# A nanobody against a tea plant repeat domain

The starting design is a 112-residue nanobody that sits against a largely helical surface of its target, the pentacotripeptide-repeat region of a PRORP domain-containing protein from Camellia sinensis.

Target sequence: MEEIGGCEPGLVEHSTIIDRLCKDKLVTEAFKLFSEMIGKANEAQAVVQLIIQRGVVPDVVTYNAVMDGYCLCGQVDEARKMFDVMVSRGCAPNVFAYNILINGYCKINNIDEPMNLFKEMSRKGLFPDTITYTALIGGLCQTRRPQDALLLLDEMRTYGQIPSLFTYSTLLDGLCNNQYLDEALALFEKLKQLN

Starting design: EVQLVESGGGLVQAGGSLRLSCVASGIDVEEEFFAWYRQPPGNERDWVATINNTQIIYADSVKGRFTVSRDNAKNTLYLQMNSLEPEDTATYYCWDRDDFIWGQGTLVTVSS

The predicted pose of the binder on its target:
């Protein structure tokens, strides 16, 4: 992490540092610093407006940083609103933008909206990646649907995505916690054969 | 309510052909992500083929012999199976990924 100032800043110092970073066109760093040090999601829209007032056009990286900040603060619906703002301003969401929302909704035990976003990705010609599938697998397990998560593991492999150790661990935990022990053992045996 | 109804299974001689149908209701087959799976007697359900908006992908064991297609006017997904072998004996299922809905399955038996 890049150190700015080297001490614990107050509110005035945060505004000064953010304004300096905006002048140097380090927009993502400015927002990340603001979000990490102040932790107030309500001020994220003000940071975006300040960037626009400085004549900098927000790009997908900027919107993703704001959305991630909202999700870290548990304000997933505000992240969704920022996603919609990004689209309305002609900035096309990328896979990372979808992953932020999918993971955010999964963490609050909402699997319906992540599945809608997953479908939307495909319709827009965006291909889900390992992060996408692992988030959905986790969400399905948390909502007591680990057998459906096994089907997404299948799909992940048919598209040549390589599941991570975390992906398998998430799925194994989900199967065991939901009393699908035969399926967990079968998956574990398949893992042994892959090594 | 989303429903998938498979049909077209039956008994066929090795080397023969069958066409399976999956009629959808409650969704449009044109816009959905579908897969065919099969479950051989006494075995786990195996992936056969996938169709989405941009591509069709086949399992290696059926590539070149099986073809997936859509008929949007009839809201129907097809699996054309050629050069059938006894190892293709299974109950075949149509699966809608977006809703996690299965059909009831249709049995295909290939005799030698």
């Amino acid at each position: 992490m890049e150190e700015i100032g080297g001490c614990e800043p107050g509110l005035v110092e945060h505004s000064t540092i953010i304004d300096r970073l905006c002048k140097d066109k380090l927009v993502t760093e400015a927002f990340k610093l603001f979000s990490e040090m102040i932790g107030k999601a309500n001020e994220a829209q003000a940071v975006v407006q300040l960037i626009i007032q400085r004549g900098v056009v927000p790009d997908v990286v900027t919107y993703n940083a704001v959305m991630d900040g909202y999700c870290l603060c548990g304000q997933v619906d505000e992240a969704r609103k920022m996603f919609d703002v990004m689209v309305s301003r002609g900035c096309a969401p990328n896979v990372f933008a979808y992953n932020i929302l999918i993971n955010g909704y999964c963490k609050i035990n909402n699997i319906d909206e992540p599945m809608n976003l997953f479908k939307e990705m495909s319709r827009k010609g965006l291909f889900p990646d390992t992060i996408t599938y692992t988030a959905l697998i986790g969400g399905l397990c948390q909502t007591r649907r680990p057998q459906d998560a096994l089907l997404l593991l299948d799909e992940m492999r048919t598209y040549g995505q390589i599941p991570s150790l975390f992906t398998y661990s998430t799925l194994l935990d989900g199967l065991c916690n939901n009393q699908y022990l035969d399926e967990a053992l079968a998956l574990f045996e398949k893992l042994k054969q892959l090594n | 309510e989303v429903q998938l109804v498979e049909s077209g299974g039956g008994l066929v001689q090795a080397g023969g052909s069958l066409r399976l149908s999956c009629v959808a209701s409650g969704i449009d087959v044109e816009e959905e992500f579908f897969a065919w799976y099969r479950q051989p007697p006494g075995n786990e359900r195996d992936w056969v083929a996938t169709i989405n908006n941009t591509q069709i992908i086949y399992a290696d064991s059926v590539k070149g012999r099986f073809t997936v297609s859509r008929d949007n006017a009839k809201n129907t997904l097809y699996l054309q199976m050629n050069s059938l072998e006894p190892e293709d004996t299974a109950t075949y299922y149509c699966w809608d990924r977006d809703d996690f809905i299965w059909g009831q399955g249709t049995l295909v038996t290939v005799s030698s």

Residues are numbered sequentially along each chain, without an antibody numbering scheme. Every structure and binding effect described here is computed rather than measured.

In the binder's CDR3 loop, Arg97 lies against target Phe118 and forms a salt bridge with target Glu155, while Phe100 rests among target Met115, Asp148, Leu151 and Leu152. Binder Tyr37, Trp95 and Trp102 also meet that leucine at position 151. Phe33 of CDR1 joins Asn52, Gln55 and Ile57 of CDR2 around target Tyr159, and binder Glu32 pairs with target Lys119. Each trial edits the current lead, the best design so far, and is compared with it.

## The surface around target Glu155 and Tyr159

Trial 1 changes isoleucine 57 to valine and arginine 97 to methionine, giving a far poorer predicted binder. The variant has no reliable pose, so its contacts are unknown. Methionine cannot reproduce the salt bridge to target Glu155, a plausible cause, although this trial alone cannot separate the edits.

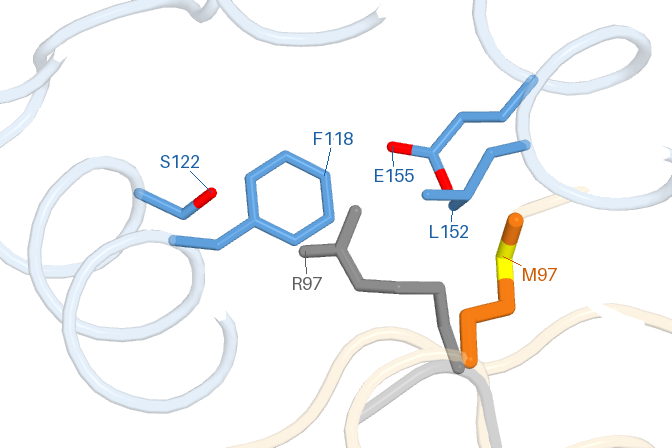
Arginine 97 to methionine, overlaid on the earlier pose, with the old side chain gray, the new one orange, and target Phe118, Ser122, Leu152 and Glu155 blue. Here and below, any dashes link polar atoms that lie close in one sampled model; some don't hold up in repeat predictions, and the text doesn't count them.

Trial 2 changes isoleucine 57 to valine alone and is predicted to be neutral, so the starting design remains the current lead. The shorter side chain touches target Thr158 instead of Tyr159, apparently an even trade. This points to the Arg97 edit as the source of the previous loss.

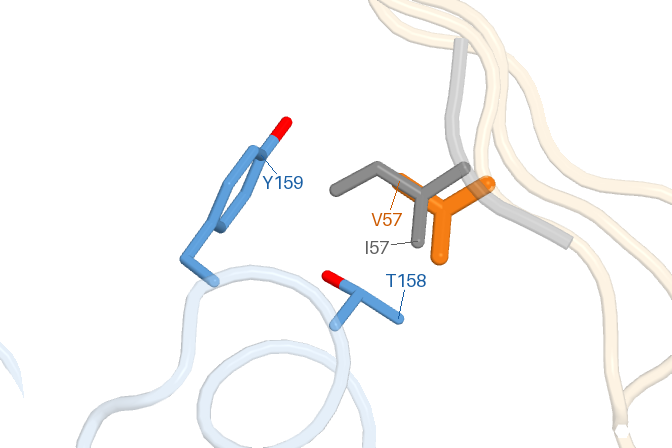
Isoleucine 57 to valine, beside target Thr158 and Tyr159.

In trial 3, isoleucine 57 to threonine with arginine 97 to leucine is predicted to be strongly deleterious. No dependable complex emerges. Leucine offers hydrophobic surface but no charge for target Glu155, which fits the same explanation, though the more polar threonine may contribute.

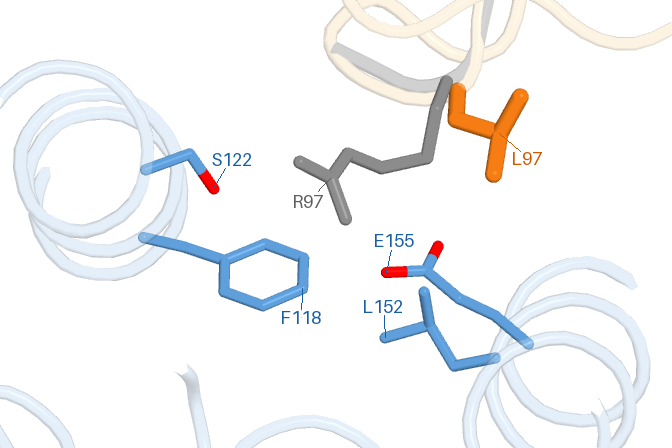
Arginine 97 to leucine, overlaid on the earlier pose near target Phe118, Ser122, Leu152 and Glu155.

Trial 4 changes asparagine 52 to aspartate, and this better predicted binder becomes the current lead. Asp52 keeps the hydrogen bond to target Tyr159 and now also packs against that residue. Aspartate is nearly the same shape as asparagine, and its charged carboxylate may be a better acceptor for the tyrosine hydroxyl.

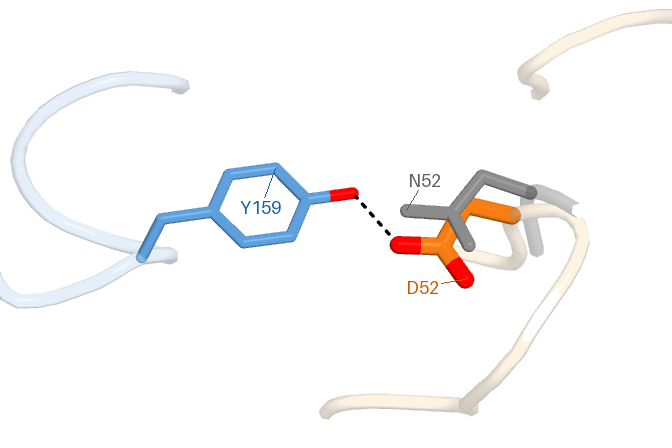
Asparagine 52 to aspartate, beside target Tyr159.

Trial 5 combines phenylalanine 33 to tyrosine with aspartate 52 to asparagine, and is predicted to be deleterious. Binder Phe33 lies against target Ser122 in the current lead, whereas Tyr33 meets target Glu155 and Tyr159. Binder Asn52 still hydrogen-bonds to the latter. Undoing the previous gain could explain the decline, so the effect of the new tyrosine is unresolved.

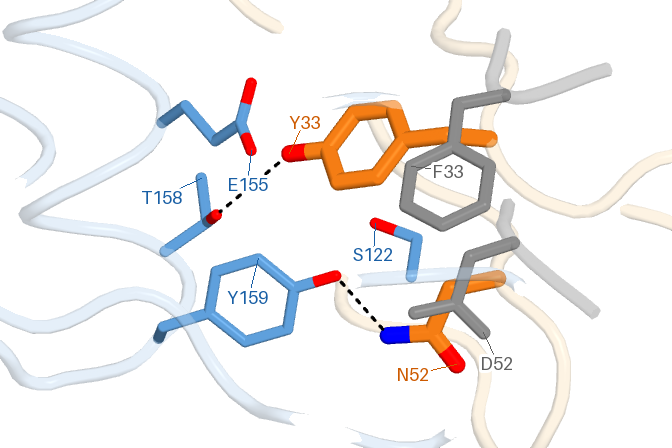
Phenylalanine 33 to tyrosine and aspartate 52 to asparagine, with target Ser122, Glu155, Thr158 and Tyr159.

Trial 6 makes phenylalanine 33 to asparagine and aspartate 52 to glutamate, and the result is a much poorer predicted binder. It cannot be placed on the target with confidence. The longer glutamate may misalign the hydrogen bond to target Tyr159, and asparagine gives up a hydrophobic ring. Either or both could be responsible.

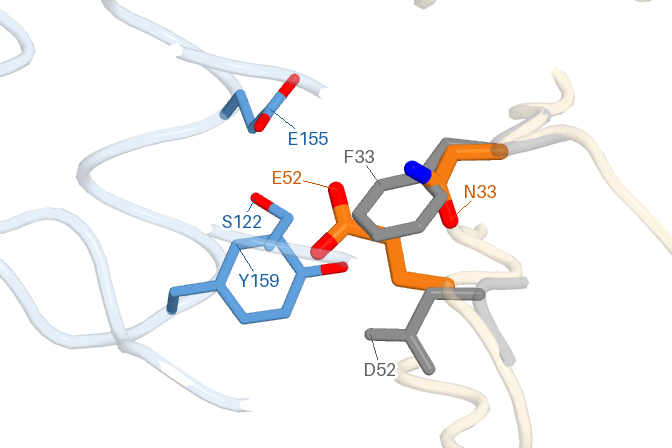
Phenylalanine 33 to asparagine and aspartate 52 to glutamate, overlaid on the earlier pose near target Ser122, Glu155 and Tyr159.

## The target helix from Phe118 to Arg123

Trial 7 pairs glutamate 31 to aspartate with arginine 97 to leucine, a combination predicted to be highly deleterious. Its binding geometry is uncertain. Binder Glu31 only grazes target Arg123 in the current lead, so losing the arginine's contacts with target Phe118 and Glu155 seems the likelier cause.

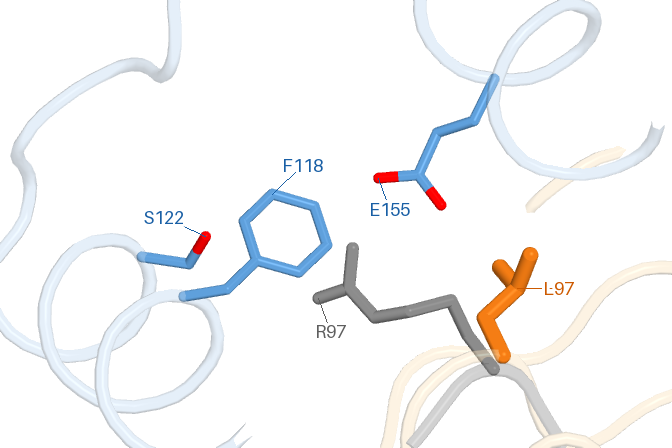
Arginine 97 to leucine, overlaid on the earlier pose near target Phe118, Ser122 and Glu155.

Trial 8, glutamate 32 to serine, is predicted to be neutral and is not kept. In the current lead, Glu32 no longer pairs with target Lys119 and merely brushes target Arg123. Serine makes no lasting contact, but there appears to be little to lose.

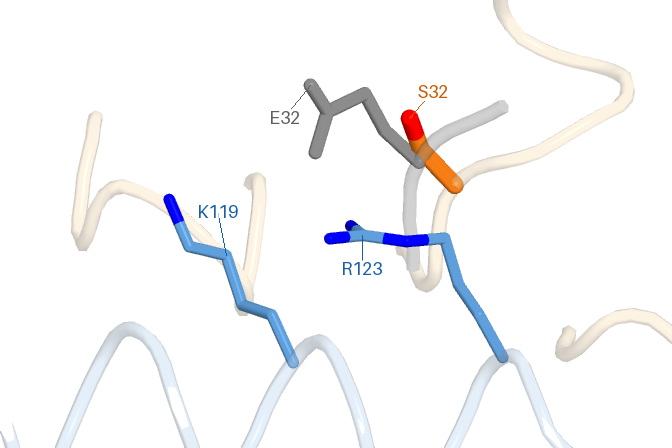
Glutamate 32 to serine, near target Lys119 and Arg123.

Trial 9 changes glutamate 32 to glutamine, giving neither a better nor a poorer predicted binder, and the current lead stands. Like serine, glutamine loses the faint contact with target Arg123 and finds no steady partner. The negative charge here seems dispensable.

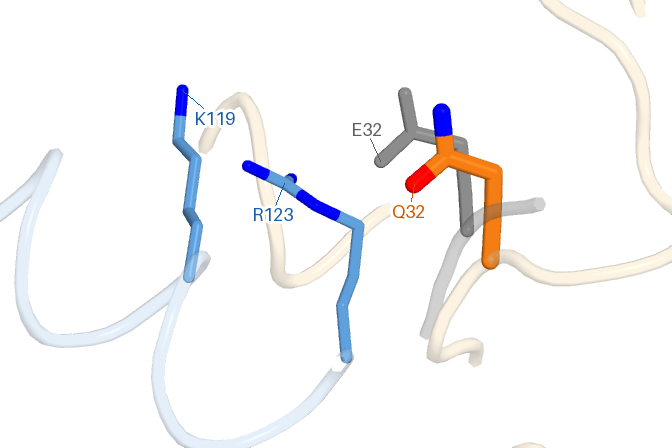
Glutamate 32 to glutamine, near target Lys119 and Arg123.

In trial 10, isoleucine 57 to valine and arginine 97 to threonine yield a far poorer predicted binder. No trustworthy pose is found. Since the valine alone is neutral in the starting design, suspicion falls on threonine, which is too short to match arginine's reach and cannot form a salt bridge with target Glu155.

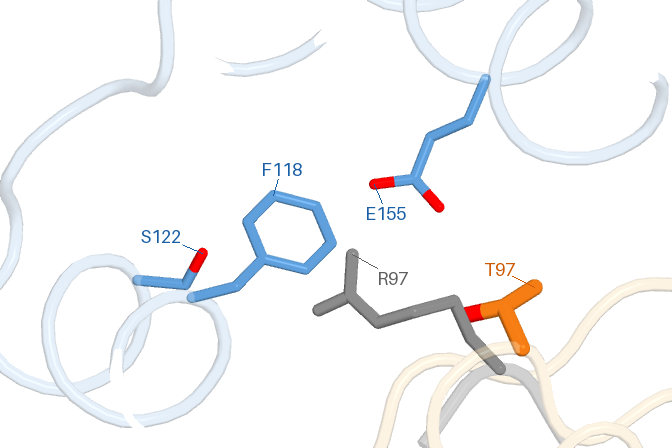
Arginine 97 to threonine, overlaid on the earlier pose near target Phe118, Ser122 and Glu155.

Trial 11 changes glutamate 31 to glutamine, which is predicted to be neutral and is left behind. A marginal contact with target Arg123 becomes a backbone hydrogen bond. Any benefit may be offset by the lost charge attraction, so an added bond need not mean a better design.

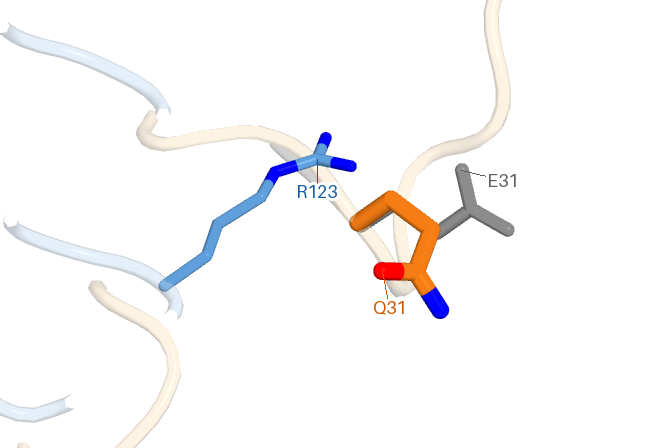
Glutamate 31 to glutamine, beside target Arg123.

Trial 12 combines glutamate 32 to asparagine with asparagine 53 to phenylalanine. The pair is predicted to be beneficial, and both edits enter the current lead. Position 32 trades its slight touch on target Arg123 for a hydrogen bond to target Lys119. Position 53, previously without a stable partner, lays a ring against target Ser122 and Arg123, where arginine's long side chain offers a good packing surface.

Elsewhere, binder Glu31 gains a backbone hydrogen bond to target Lys119 and a salt bridge with target Arg123, and binder Arg97 reaches target Leu152. The loops appear to fit more closely, but neither edit can be credited alone.

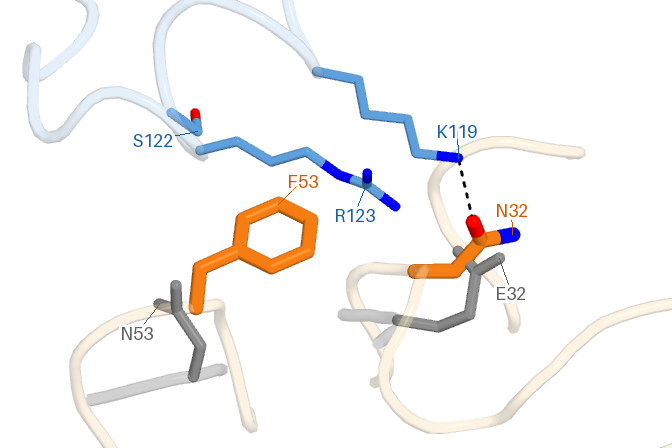
Glutamate 32 to asparagine and asparagine 53 to phenylalanine, with target Lys119, Ser122 and Arg123.

## The target helix from Asp148 to Tyr159

Trial 13, phenylalanine 100 to tryptophan, gives a poorer predicted binder. The larger ring keeps the contacts with target Met115, Leu140, Asp148 and Leu152, adds target Leu151, and hydrogen-bonds to the aspartate. However, binder Glu31 loses its backbone bond to target Lys119, and binder Arg97 leaves target Leu152. The extra bulk may shift the binder enough to outweigh the local gains.

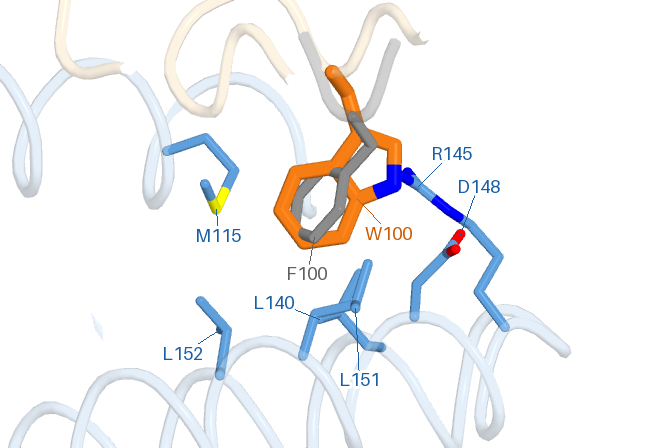
Phenylalanine 100 to tryptophan, among target Met115, Leu140, Arg145, Asp148, Leu151 and Leu152.

Trial 14 changes phenylalanine 33 to leucine, is predicted to be beneficial, and supplies the next current lead. Where the ring presses on target Glu155 and Tyr159, leucine only skims them. The same Glu31 and Arg97 contacts disappear from the binder as in trial 13, so their loss alone does not decide an outcome. The contacts do not explain this gain.

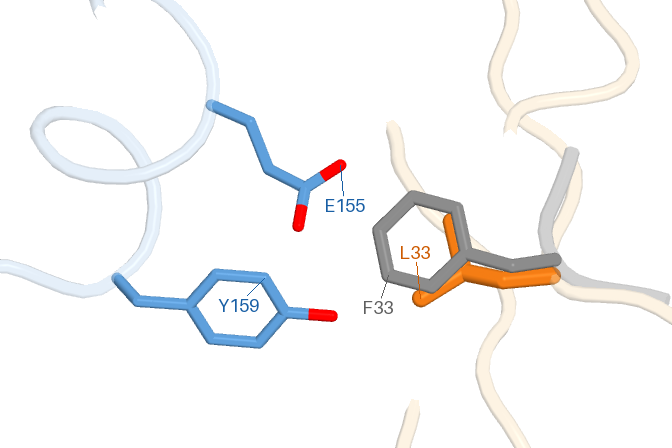
Phenylalanine 33 to leucine, beside target Glu155 and Tyr159.

## The CDR2 and CDR3 contacts

In trial 15, threonine 54 to aspartate is predicted to be deleterious. Threonine lightly touches target Ser122, Gly125 and Phe127, while aspartate only grazes the glycine, and neighbouring binder Phe53 loses its packing against target Lys119. A charge at this edge may disturb how the loop presents that ring.

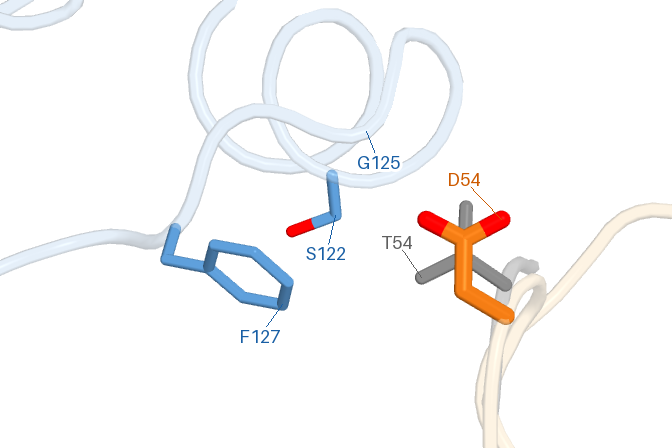
Threonine 54 to aspartate, near target Ser122, Gly125 and Phe127.

Trial 16 joins threonine 50 to alanine with aspartate 98 to serine and produces a much poorer predicted binder. Ala50 meets target Tyr159 more fully than threonine does, and Ser98 keeps the contact with target Lys119. Further off, binder Leu33 gains target Phe118 and Lys119, and binder Ile57 leaves target Thr158. Binder Arg97 stops packing against target Phe118 and Glu155 and hydrogen-bonds to target Tyr159. That rearrangement probably matters most, though either edit could trigger it.

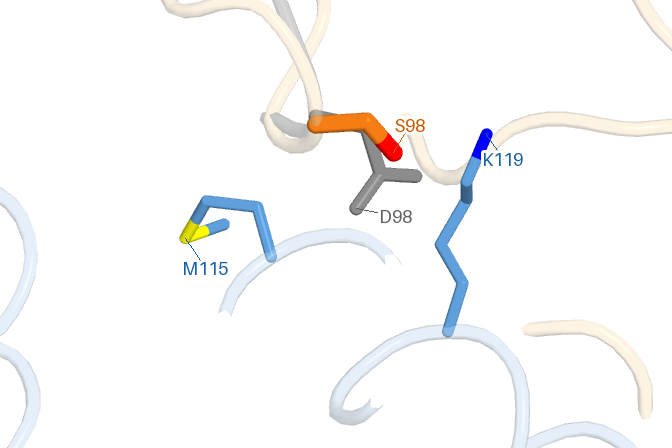
Aspartate 98 to serine, near target Met115 and Lys119.

Trial 17 makes aspartate 52 to histidine and phenylalanine 100 to tyrosine, together predicted to be severely deleterious. The variant has no well-defined placement. Histidine replaces the carboxylate that bonds to target Tyr159, and tyrosine may push a hydroxyl toward hydrophobic target Met115 and Leu152. Their effects cannot be separated.

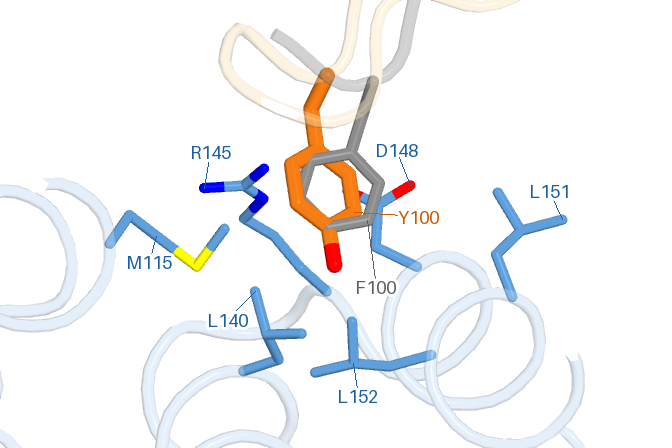
Phenylalanine 100 to tyrosine, overlaid on the earlier pose among target Met115, Leu140, Arg145, Asp148, Leu151 and Leu152.

Trial 18 changes aspartate 98 to phenylalanine, giving a far poorer predicted binder. The ring retains target Lys119 and adds target Met115. Binder Leu33 gains target Phe118 and Ser122, and binder Thr50 hydrogen-bonds to target Thr158, yet binder Arg97 again loses its packing against target Phe118 and Glu155. Both variants lacking Asp98 share this loss, suggesting that the small acidic residue, next to a target lysine, helps hold CDR3 in position.

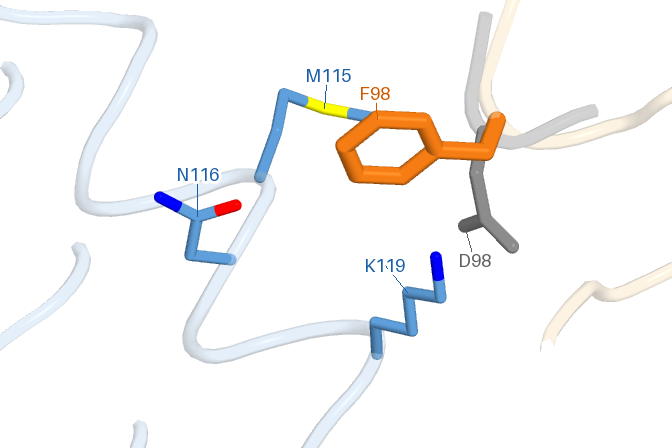
Aspartate 98 to phenylalanine, near target Met115, Asn116 and Lys119.

## The interface as a whole

The best design is the one from trial 14, a far better predicted binder than the start, with a confidently modelled interface. It carries glutamate 32 to asparagine, phenylalanine 33 to leucine, asparagine 52 to aspartate and asparagine 53 to phenylalanine.

Final design: EVQLVESGGGLVQAGGSLRLSCVASGIDVEENLFAWYRQPPGNERDWVATIDFTQIIYADSVKGRFTVSRDNAKNTLYLQMNSLEPEDTATYYCWDRDDFIWGQGTLVTVSS

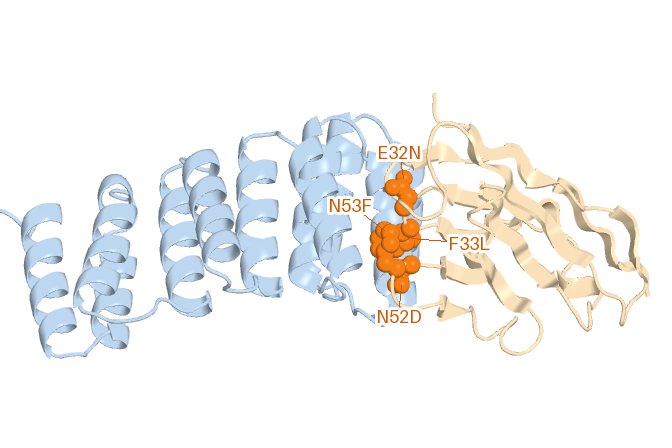
The final complex, with the target pale blue, the binder pale orange and the side chains that differ from the start as orange spheres.

The predictions favor a binder anchored by Arg97, whose long, positive side chain lies on target Phe118 and pairs with target Glu155. They favor aspartate beside it at 98 and phenylalanine at 100, against target Met115, Asp148 and Leu152. Aspartate is preferred at binder position 52 to hydrogen-bond with target Tyr159, as is leucine over phenylalanine at 33. Binder Asn32 and Phe53 are favored as a pair, bringing a small amide and an aromatic ring to the target helix bearing Lys119, Ser122 and Arg123. Glutamine at 31 and valine at 57 are tolerated in earlier leads.

Other modelled contacts remain untested by edits: binder Trp95 and Trp102 on target Leu151, binder Trp47 on target Thr158, binder Tyr37 with target Asp154, and binder Glu44 with target Lys190.

The predictions disfavor uncharged replacements for binder Arg97, although these appear only alongside other edits, as well as phenylalanine at 98, tryptophan at 100 and aspartate at 54. Above all, they argue against gaining new contacts at the cost of displacing Arg97.